Target, alkylmercury lyase from Actinomycetes: MEIELAVVPDCPNAEAARQVLRQALAEIELDGAALVTRVVSSEAEAREIGFVGSPSIRFNGQDPFVEPGQQVGLSCRMYRTPAGLRGVPGVQAVRQALLDALTAESP

Starting nanobody, numbered sequentially along the chain: QVQLQESGGGLVQPGGSLRLSCAASGFTSRIYLMRWYRQAPGEEREFVAFIAKGGLLINYADSVKGRFTISRDNGKNTLYLQMNSLKPEDTAVYFCVARDTDLNDSWGQGTQVTVSS

Co-folded model of the target and the binder:
């Protein structure tokens, strides 16, 4: 599984998203796993990869938090969390998405 | 229940190599993570390496980086640890550990590795 953090240049939530992703990995004993950061700086690139805003977390090139109707673009993204709307997803949601992606891969 | 059987341990001279195997059996479909731990006499168990399902998420303890390689057999539930450039400090019982999606661990019984002149 490839783990990617996709952000726009100078995204104010990039480090917070990285920390949430690192915490989720640690909670399932995958701490130290490699992360790739991708900077999405054009509308053409956003369309090519299905980027719906910054920050995005992607597993094997797929964003598990995309909802129907979300638009491709270079905008700031909001996530629905138990604490309300936030600029990053919740740790528990990321952890569950990791486990779901890992179990969807063939043995 | 998942059952784990380690093999491949033994006595080797410093600088030598060994390959450990761990065969997983039983209900393995929910296993997302396989790990190696080791324990020397009088010491706590020490993380050695992990490999996640799909084979791309891998990590090593600093003490073994560049010398040990974790891998798995394609299409089989067998975990490997290739140990090269062995040192007396690598002497320990090596354990295979499998973690399922309910975060339950299953442990093997261990295999002894002894590095001595």
């Amino acid at each position: 599984m490839e783990i990617e953090l996709a952000v726009v240049p100078d995204c104010p939530n990039a480090e917070a998203a990285r920390q949430v992703l690192r915490q989720a990995l640690a909670e399932i004993e995958l701490d130290g796993a490699a992360l790739v950061t991708r900077v999405v700086s054009s509308e053409a690139e956003a369309r090519e990869i299905g980027f719906v805003g910054s920050p995005s977390i992607r597993f094997n090139g797929q964003d598990p938090f995309v909802e129907p109707g979300q638009q491709v673009g270079l905008s700031c993204r909001m996530y629905r969390t138990p604490a309300g709307l936030r600029g990053v997803p919740g740790v528990q949601a990321v952890r569950q998405a990791l486990l779901d992606a890992l179990t969807a891969e063939s043995p | 229940q998942v059952q784990l059987q380690e093999s491949g341990g033994g006595l080797v001279q410093p600088g030598g190599s060994l390959r450990l195997s761990c065969a997983a059996s039983g209900f393995t479909s929910r296993i997302y993570l396989m790990r190696w731990y080791r324990q020397a006499p009088g010491e706590e168990r020490e993380f050695v390496a992990f490999i996640a399902k799909g084979g791309l998420l891998i990590n090593y303890a600093d003490s073994v980086k560049g010398r040990f390689t974790i891998s798995r057999d394609n299409g089989k539930n067998t975990l490997y640890l290739q140990m090269n450039s062995l040192k007396p400090e690598d002497t320990a019982v090596y354990f295979c550990v499998a973690r399922d999606t309910d975060l339950n661990d299953s442990w093997g019984q261990g295999t002894q590795v002894t590095v001595s002149s």

All structures and binding effects described here are computational predictions, not measurements.

## Round 1: N104R

The binder's N104, in CDR3, has no steady contact with the target. Replacing it with arginine leaves predicted affinity about the same. R104 finds no lasting partner either, which probably explains why the added length and charge matter little. The starting nanobody remains the working design.

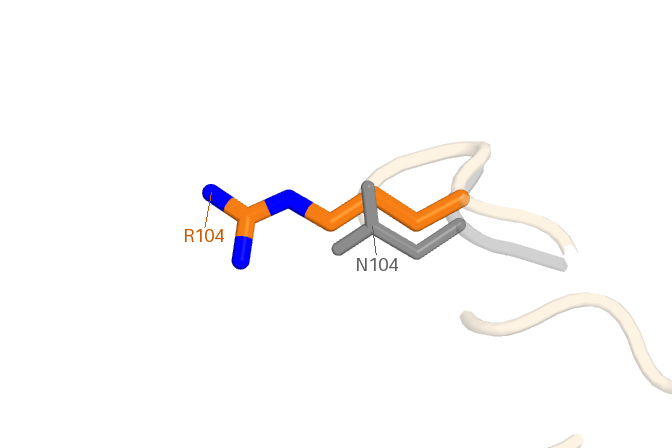
N104R, with no target residue close enough to draw; close-ups show the old side chain in gray, the new one in orange and target residues in blue. These views use one predicted model apiece and draw its polar contacts as dashes; some don't hold up in repeat predictions, and the text doesn't count them.

## Round 2: A52Y

Tyrosine replaces A52, a CDR2 residue that only grazes the target's L30 and L102. Predicted affinity falls sharply, and the variant cannot be placed on the target with confidence. The space that holds alanine's methyl group may be too tight for an aromatic ring.

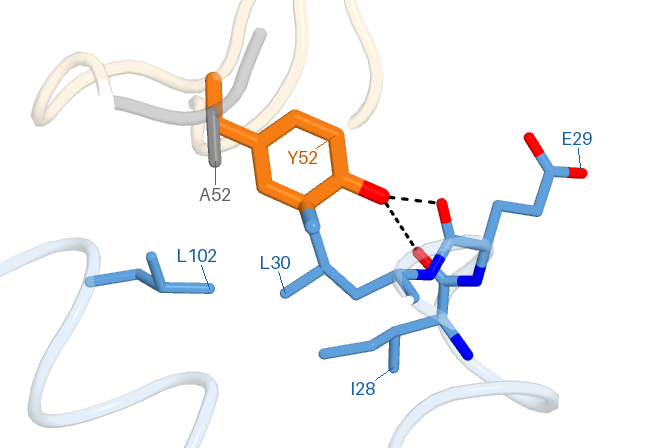
A52Y with target residues I28, E29, L30 and L102.

## Round 3: S29F

In CDR1, the binder's S29 makes no persistent target contact and is changed to phenylalanine. The result is a large fall in predicted affinity, with no reliable binding orientation. Contacts do not explain this, although a bulky group here might disturb the loop's shape.

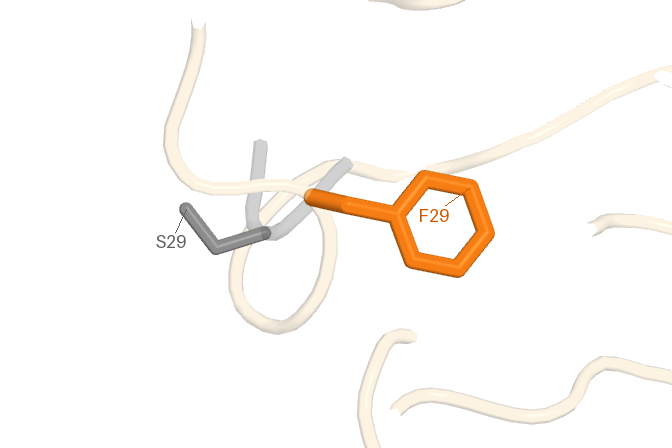
S29F, with no target residue near enough to be drawn.

## Round 4: A52W

The binder's A52, lightly touching target L30 and L102, now becomes tryptophan. Predicted affinity again falls steeply, and the model settles on no convincing complex. As with tyrosine, the ring is probably too large for the site.

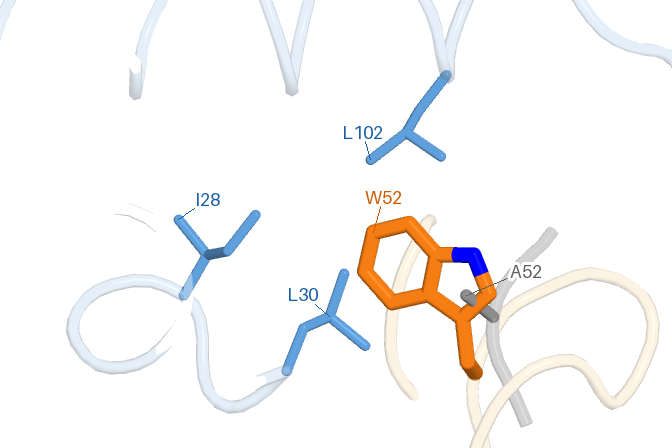
A52W with target residues I28, L30 and L102.

## Round 5: L103F

L103 in CDR3 brushes the target's E27 and I28. With phenylalanine in its place, predicted affinity is essentially unchanged. F103 rests against target I28, and CDR2 gains some contacts while the binder's L57 loses target M1. The added packing seems to bring no net benefit, and the replacement is not kept.

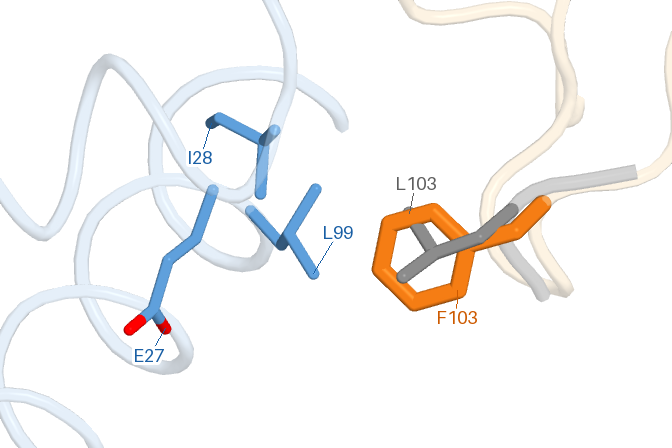
L103F with target residues E27, I28 and L99.

## Round 6: A52I

Isoleucine is tried at the binder's A52, at the edge of contact with target L30 and L102. Predicted affinity holds steady. I52 packs against target L30, but the binder's L33 loses target E29, and its L57 loses target M1 and I3. The site appears to admit a branched aliphatic group, with gains and losses perhaps cancelling. Alanine stays.

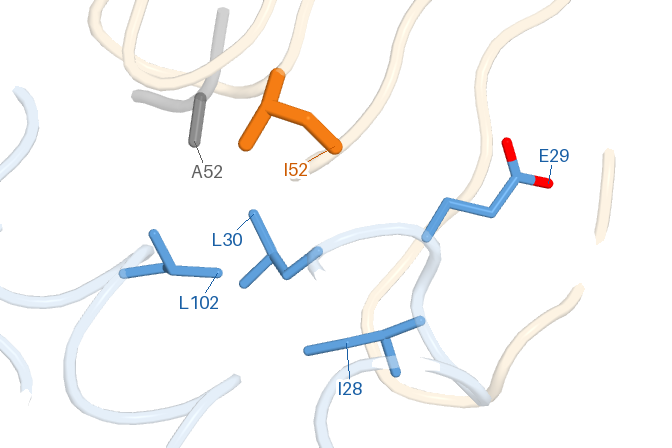
A52I with target residues I28, E29, L30 and L102.

## Round 7: K53H

K53 in CDR2, which lies against the target's C-terminal P107, is replaced by histidine. Predicted affinity rises sharply, and this variant becomes the working design.

H53 itself only skims target L102 and S106, but the binder shifts on the target. Its Y32 and A52 now pack against target L30, and its G54 forms a backbone-to-backbone hydrogen bond with target M1. Meanwhile, binder L33 leaves target E29 and L30, and binder L57 leaves M1. The benefit is probably indirect: removing the long, charged lysine may let the loops settle more favorably on the hydrophobic surface.

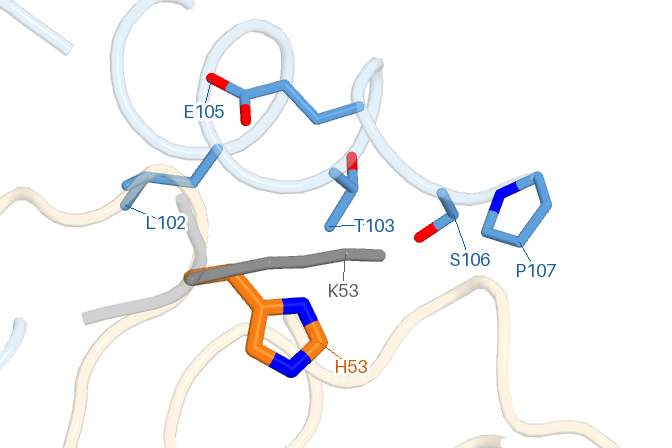
K53H with target residues L102, T103, E105, S106 and P107.

## Round 8: T101F

The binder's T101, in CDR3, sits against L99 on a target helix. Substituting phenylalanine produces a large fall in predicted affinity and leaves the binding mode uncertain. Although a ring suits leucine chemically, there may be room here only for something near threonine's size.

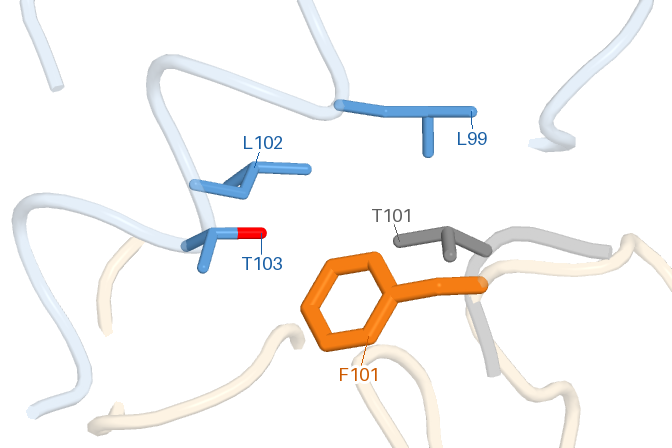
T101F with target residues L99, L102 and T103.

## Round 9: L56E

Glutamate replaces L56, a CDR2 residue nestled among the target's M1, I3, L30, A33 and L102. Predicted affinity falls far below that of the working design. E56 touches M1 and hydrogen-bonds to its backbone but gives up the rest of the patch. The binder also shifts, losing the bond from its G54 to target M1 and the packing of its Y32 on target L30. A carboxylate is costly to bury, and likely a poor substitute for leucine among these nonpolar residues.

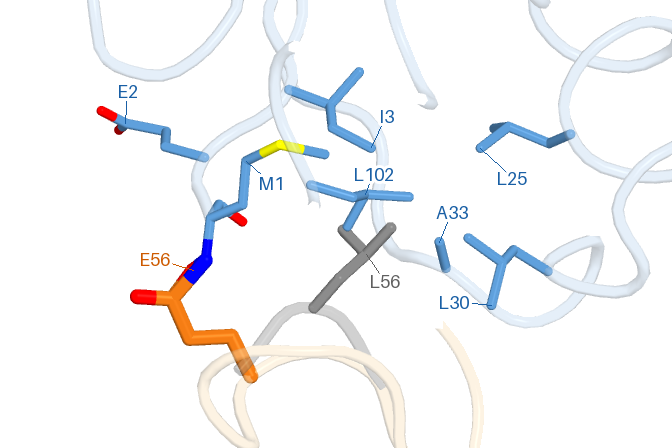
L56E with target residues M1, E2, I3, L25, L30, A33 and L102.

## Round 10: T101E

The binder's T101, in contact with target L99, is changed to glutamate. A steep fall in predicted affinity follows, and no dependable pose emerges. Charge beside a leucine may contribute, but the similar result with phenylalanine suggests that size, or the loss of threonine itself, matters too.

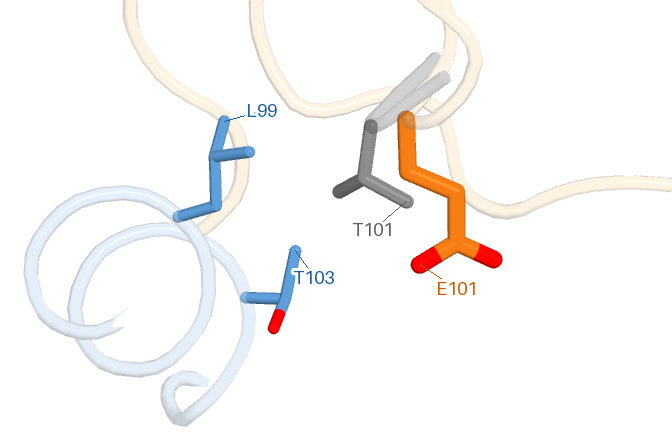
T101E with target residues L99 and T103.

## Round 11: Y32W

Y32 in CDR1 hydrogen-bonds to the backbone of target I28 and packs against target I28, L30, L99 and L102. With tryptophan here, predicted affinity falls heavily, and the complex is not confidently modelled. Tryptophan is still aromatic, but it is wider and lacks the hydroxyl, so it probably cannot reproduce tyrosine's fit and bonding.

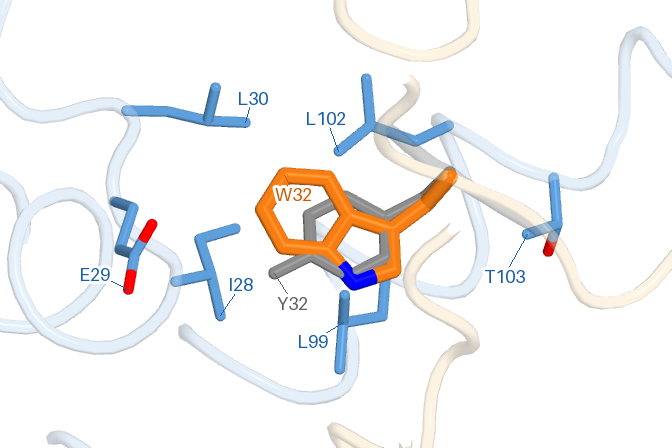
Y32W, with the variant laid onto the earlier design's pose, beside target residues I28, E29, L30, L99, L102 and T103.

## Round 12: H53F

Phenylalanine replaces the binder's H53, which has only glancing contact with target L102 and S106. Predicted affinity rises, and F53 is carried forward in the working design. The new ring still only grazes L102, so contacts offer little explanation. A less polar ring may simply be better suited to the rim of a hydrophobic patch.

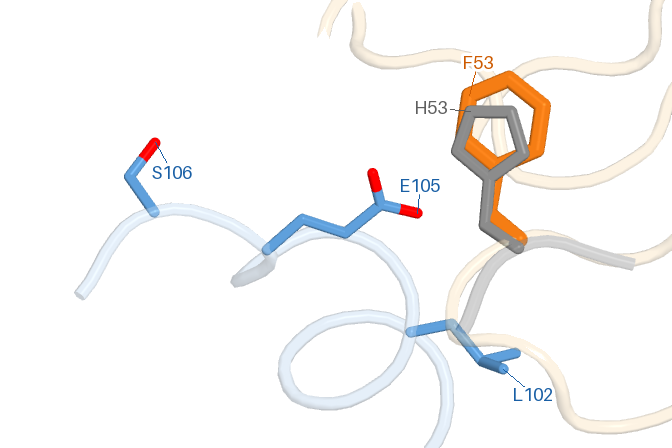
H53F with target residues L102, E105 and S106.

## Round 13: L103M

The binder's L103, marginally in touch with target E27 and I28, becomes methionine. Predicted affinity shows no real change. M103 reaches target I28 and L99, but as with phenylalanine, the extra packing brings no evident advantage. This position seems peripheral and tolerant of different hydrophobic groups, and leucine is retained.

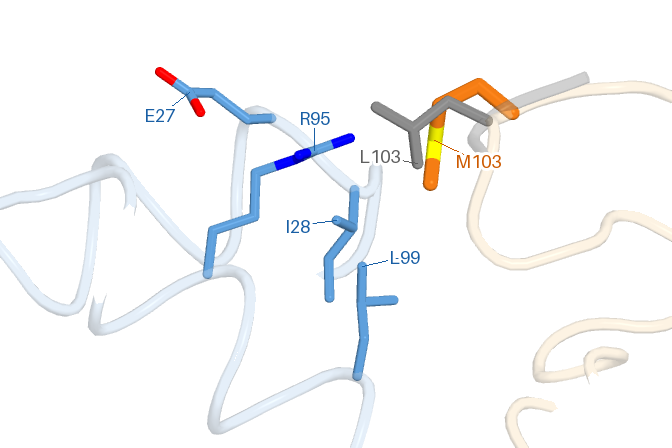
L103M with target residues E27, I28, R95 and L99.

## Round 14: G54I

G54 in CDR2, whose backbone hydrogen-bonds to that of target M1, is replaced by isoleucine. Predicted affinity falls by a wide margin. I54 packs against target M1 and L102, but the backbone bond is gone. The loop may need the close approach or backbone angles that glycine allows and a branched residue resists.

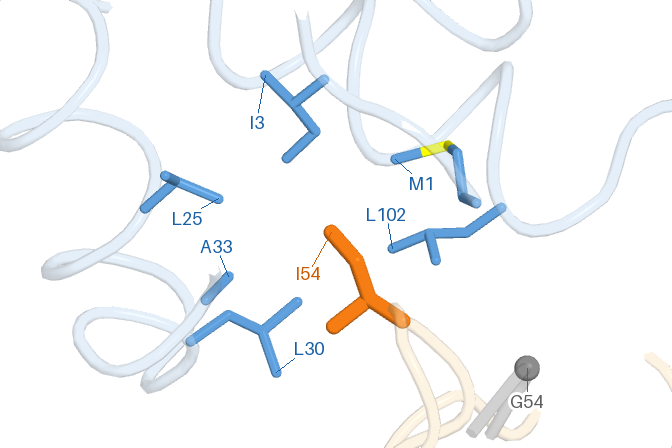
G54I, with the old binder laid onto the new pose, beside target residues M1, I3, L25, L30, A33 and L102.

## Round 15: Y32D

Aspartate takes the place of the binder's Y32, which bonds to the target's I28 backbone and lies among I28, L30, L99 and L102. The fall in predicted affinity is large. The binder adopts a different pose, with D32 against target T103. A short, charged side chain presumably cannot fill the hydrophobic site. Together with the tryptophan result, this points to a specific preference for tyrosine.

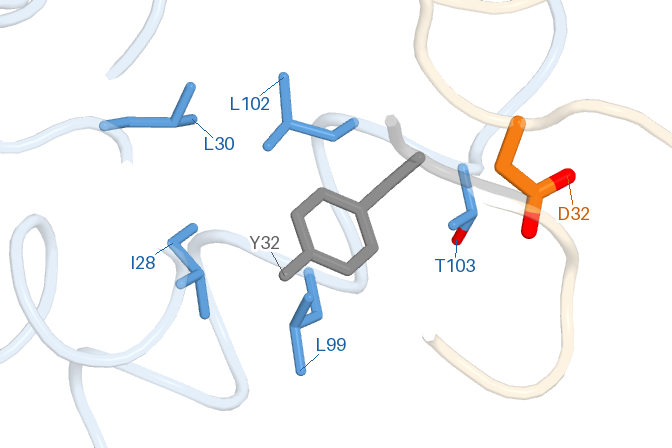
Y32D with target residues I28, L30, L99, L102 and T103.

## Round 16: G54D

The binder's G54, linked backbone to backbone with target M1, is changed to aspartate. Here too, predicted affinity falls sharply. D54 touches M1 and hydrogen-bonds to its backbone, yet the binder's F50, A52 and L56 all lose their packing on target L30. Since both a nonpolar and a charged replacement are costly, adding a side chain here may itself disturb how CDR2 sits.

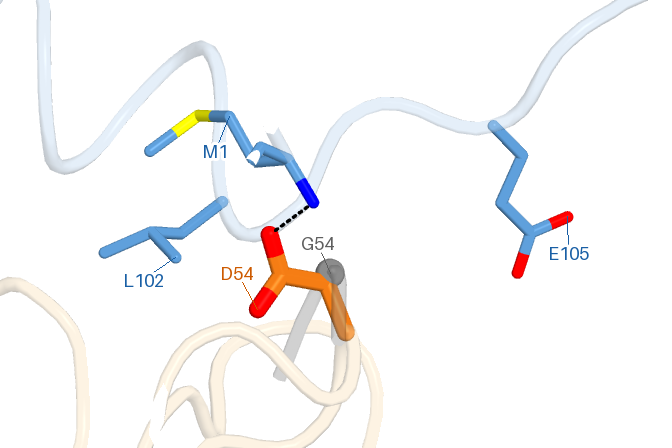
G54D with target residues M1, L102 and E105.

## Round 17: T101W

Tryptophan is placed at the binder's T101, next to target L99. Predicted affinity falls substantially, with no trustworthy placement of the binder. Every replacement tried here is larger than threonine, consistent with limited room against the helix, though a role for threonine's hydroxyl is not excluded.

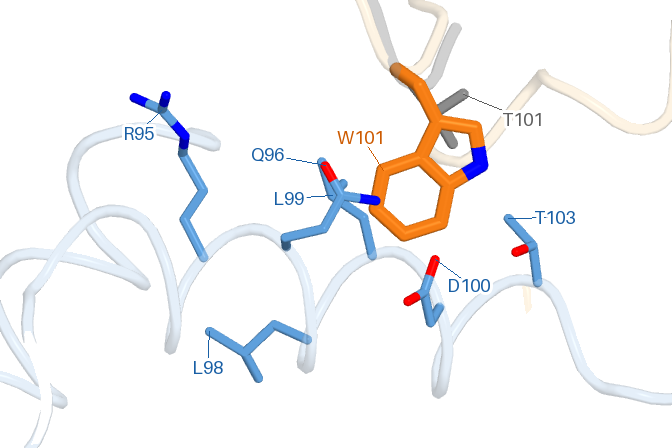
T101W, with the variant laid onto the earlier design's pose, beside target residues R95, Q96, L98, L99, D100 and T103.

## The final design

The best design comes from round 12 and differs from the start only by K53F, reached through histidine. Its predicted affinity is far higher than the starting nanobody's, and its interface is modelled with confidence.

Final sequence: QVQLQESGGGLVQPGGSLRLSCAASGFTSRIYLMRWYRQAPGEEREFVAFIAFGGLLINYADSVKGRFTISRDNGKNTLYLQMNSLKPEDTAVYFCVARDTDLNDSWGQGTQVTVSS

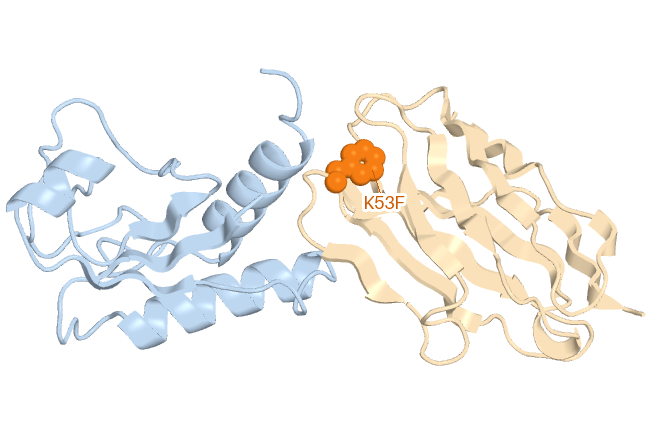
The final complex, with the target in pale blue, the binder in pale orange and the side chain that differs from the start as orange spheres.

## What the predictions favor

The target offers a hydrophobic surface built around I28, L30, L99 and L102, extending to I3 and A33. The predictions favor covering it with tyrosine at binder position 32, which also bonds to the target's I28 backbone, and leucine at 56. The binder's F50, A52 and L57 add packing around target L30. Glycine is favored at binder position 54, beside the target's M1 backbone, and threonine at 101, against target L99. At binder position 53, phenylalanine is preferred to histidine, and histidine strongly to lysine, despite little direct contact by either ring.

Polar contacts border this core. The binder's R35 and R99 form salt bridges with target E29, its framework R72 pairs with target E105, and its R30 bonds to the backbone of target T103. None of these arginines is varied, so their contributions are inferred from the structure alone.

Binder positions 103 and 104 tolerate the replacements tried without gain, as does 52 with isoleucine. The predictions argue against large rings at binder positions 29, 52 and 101, tryptophan at 32, a side chain at 54, and acidic residues at 32, 56 and 101.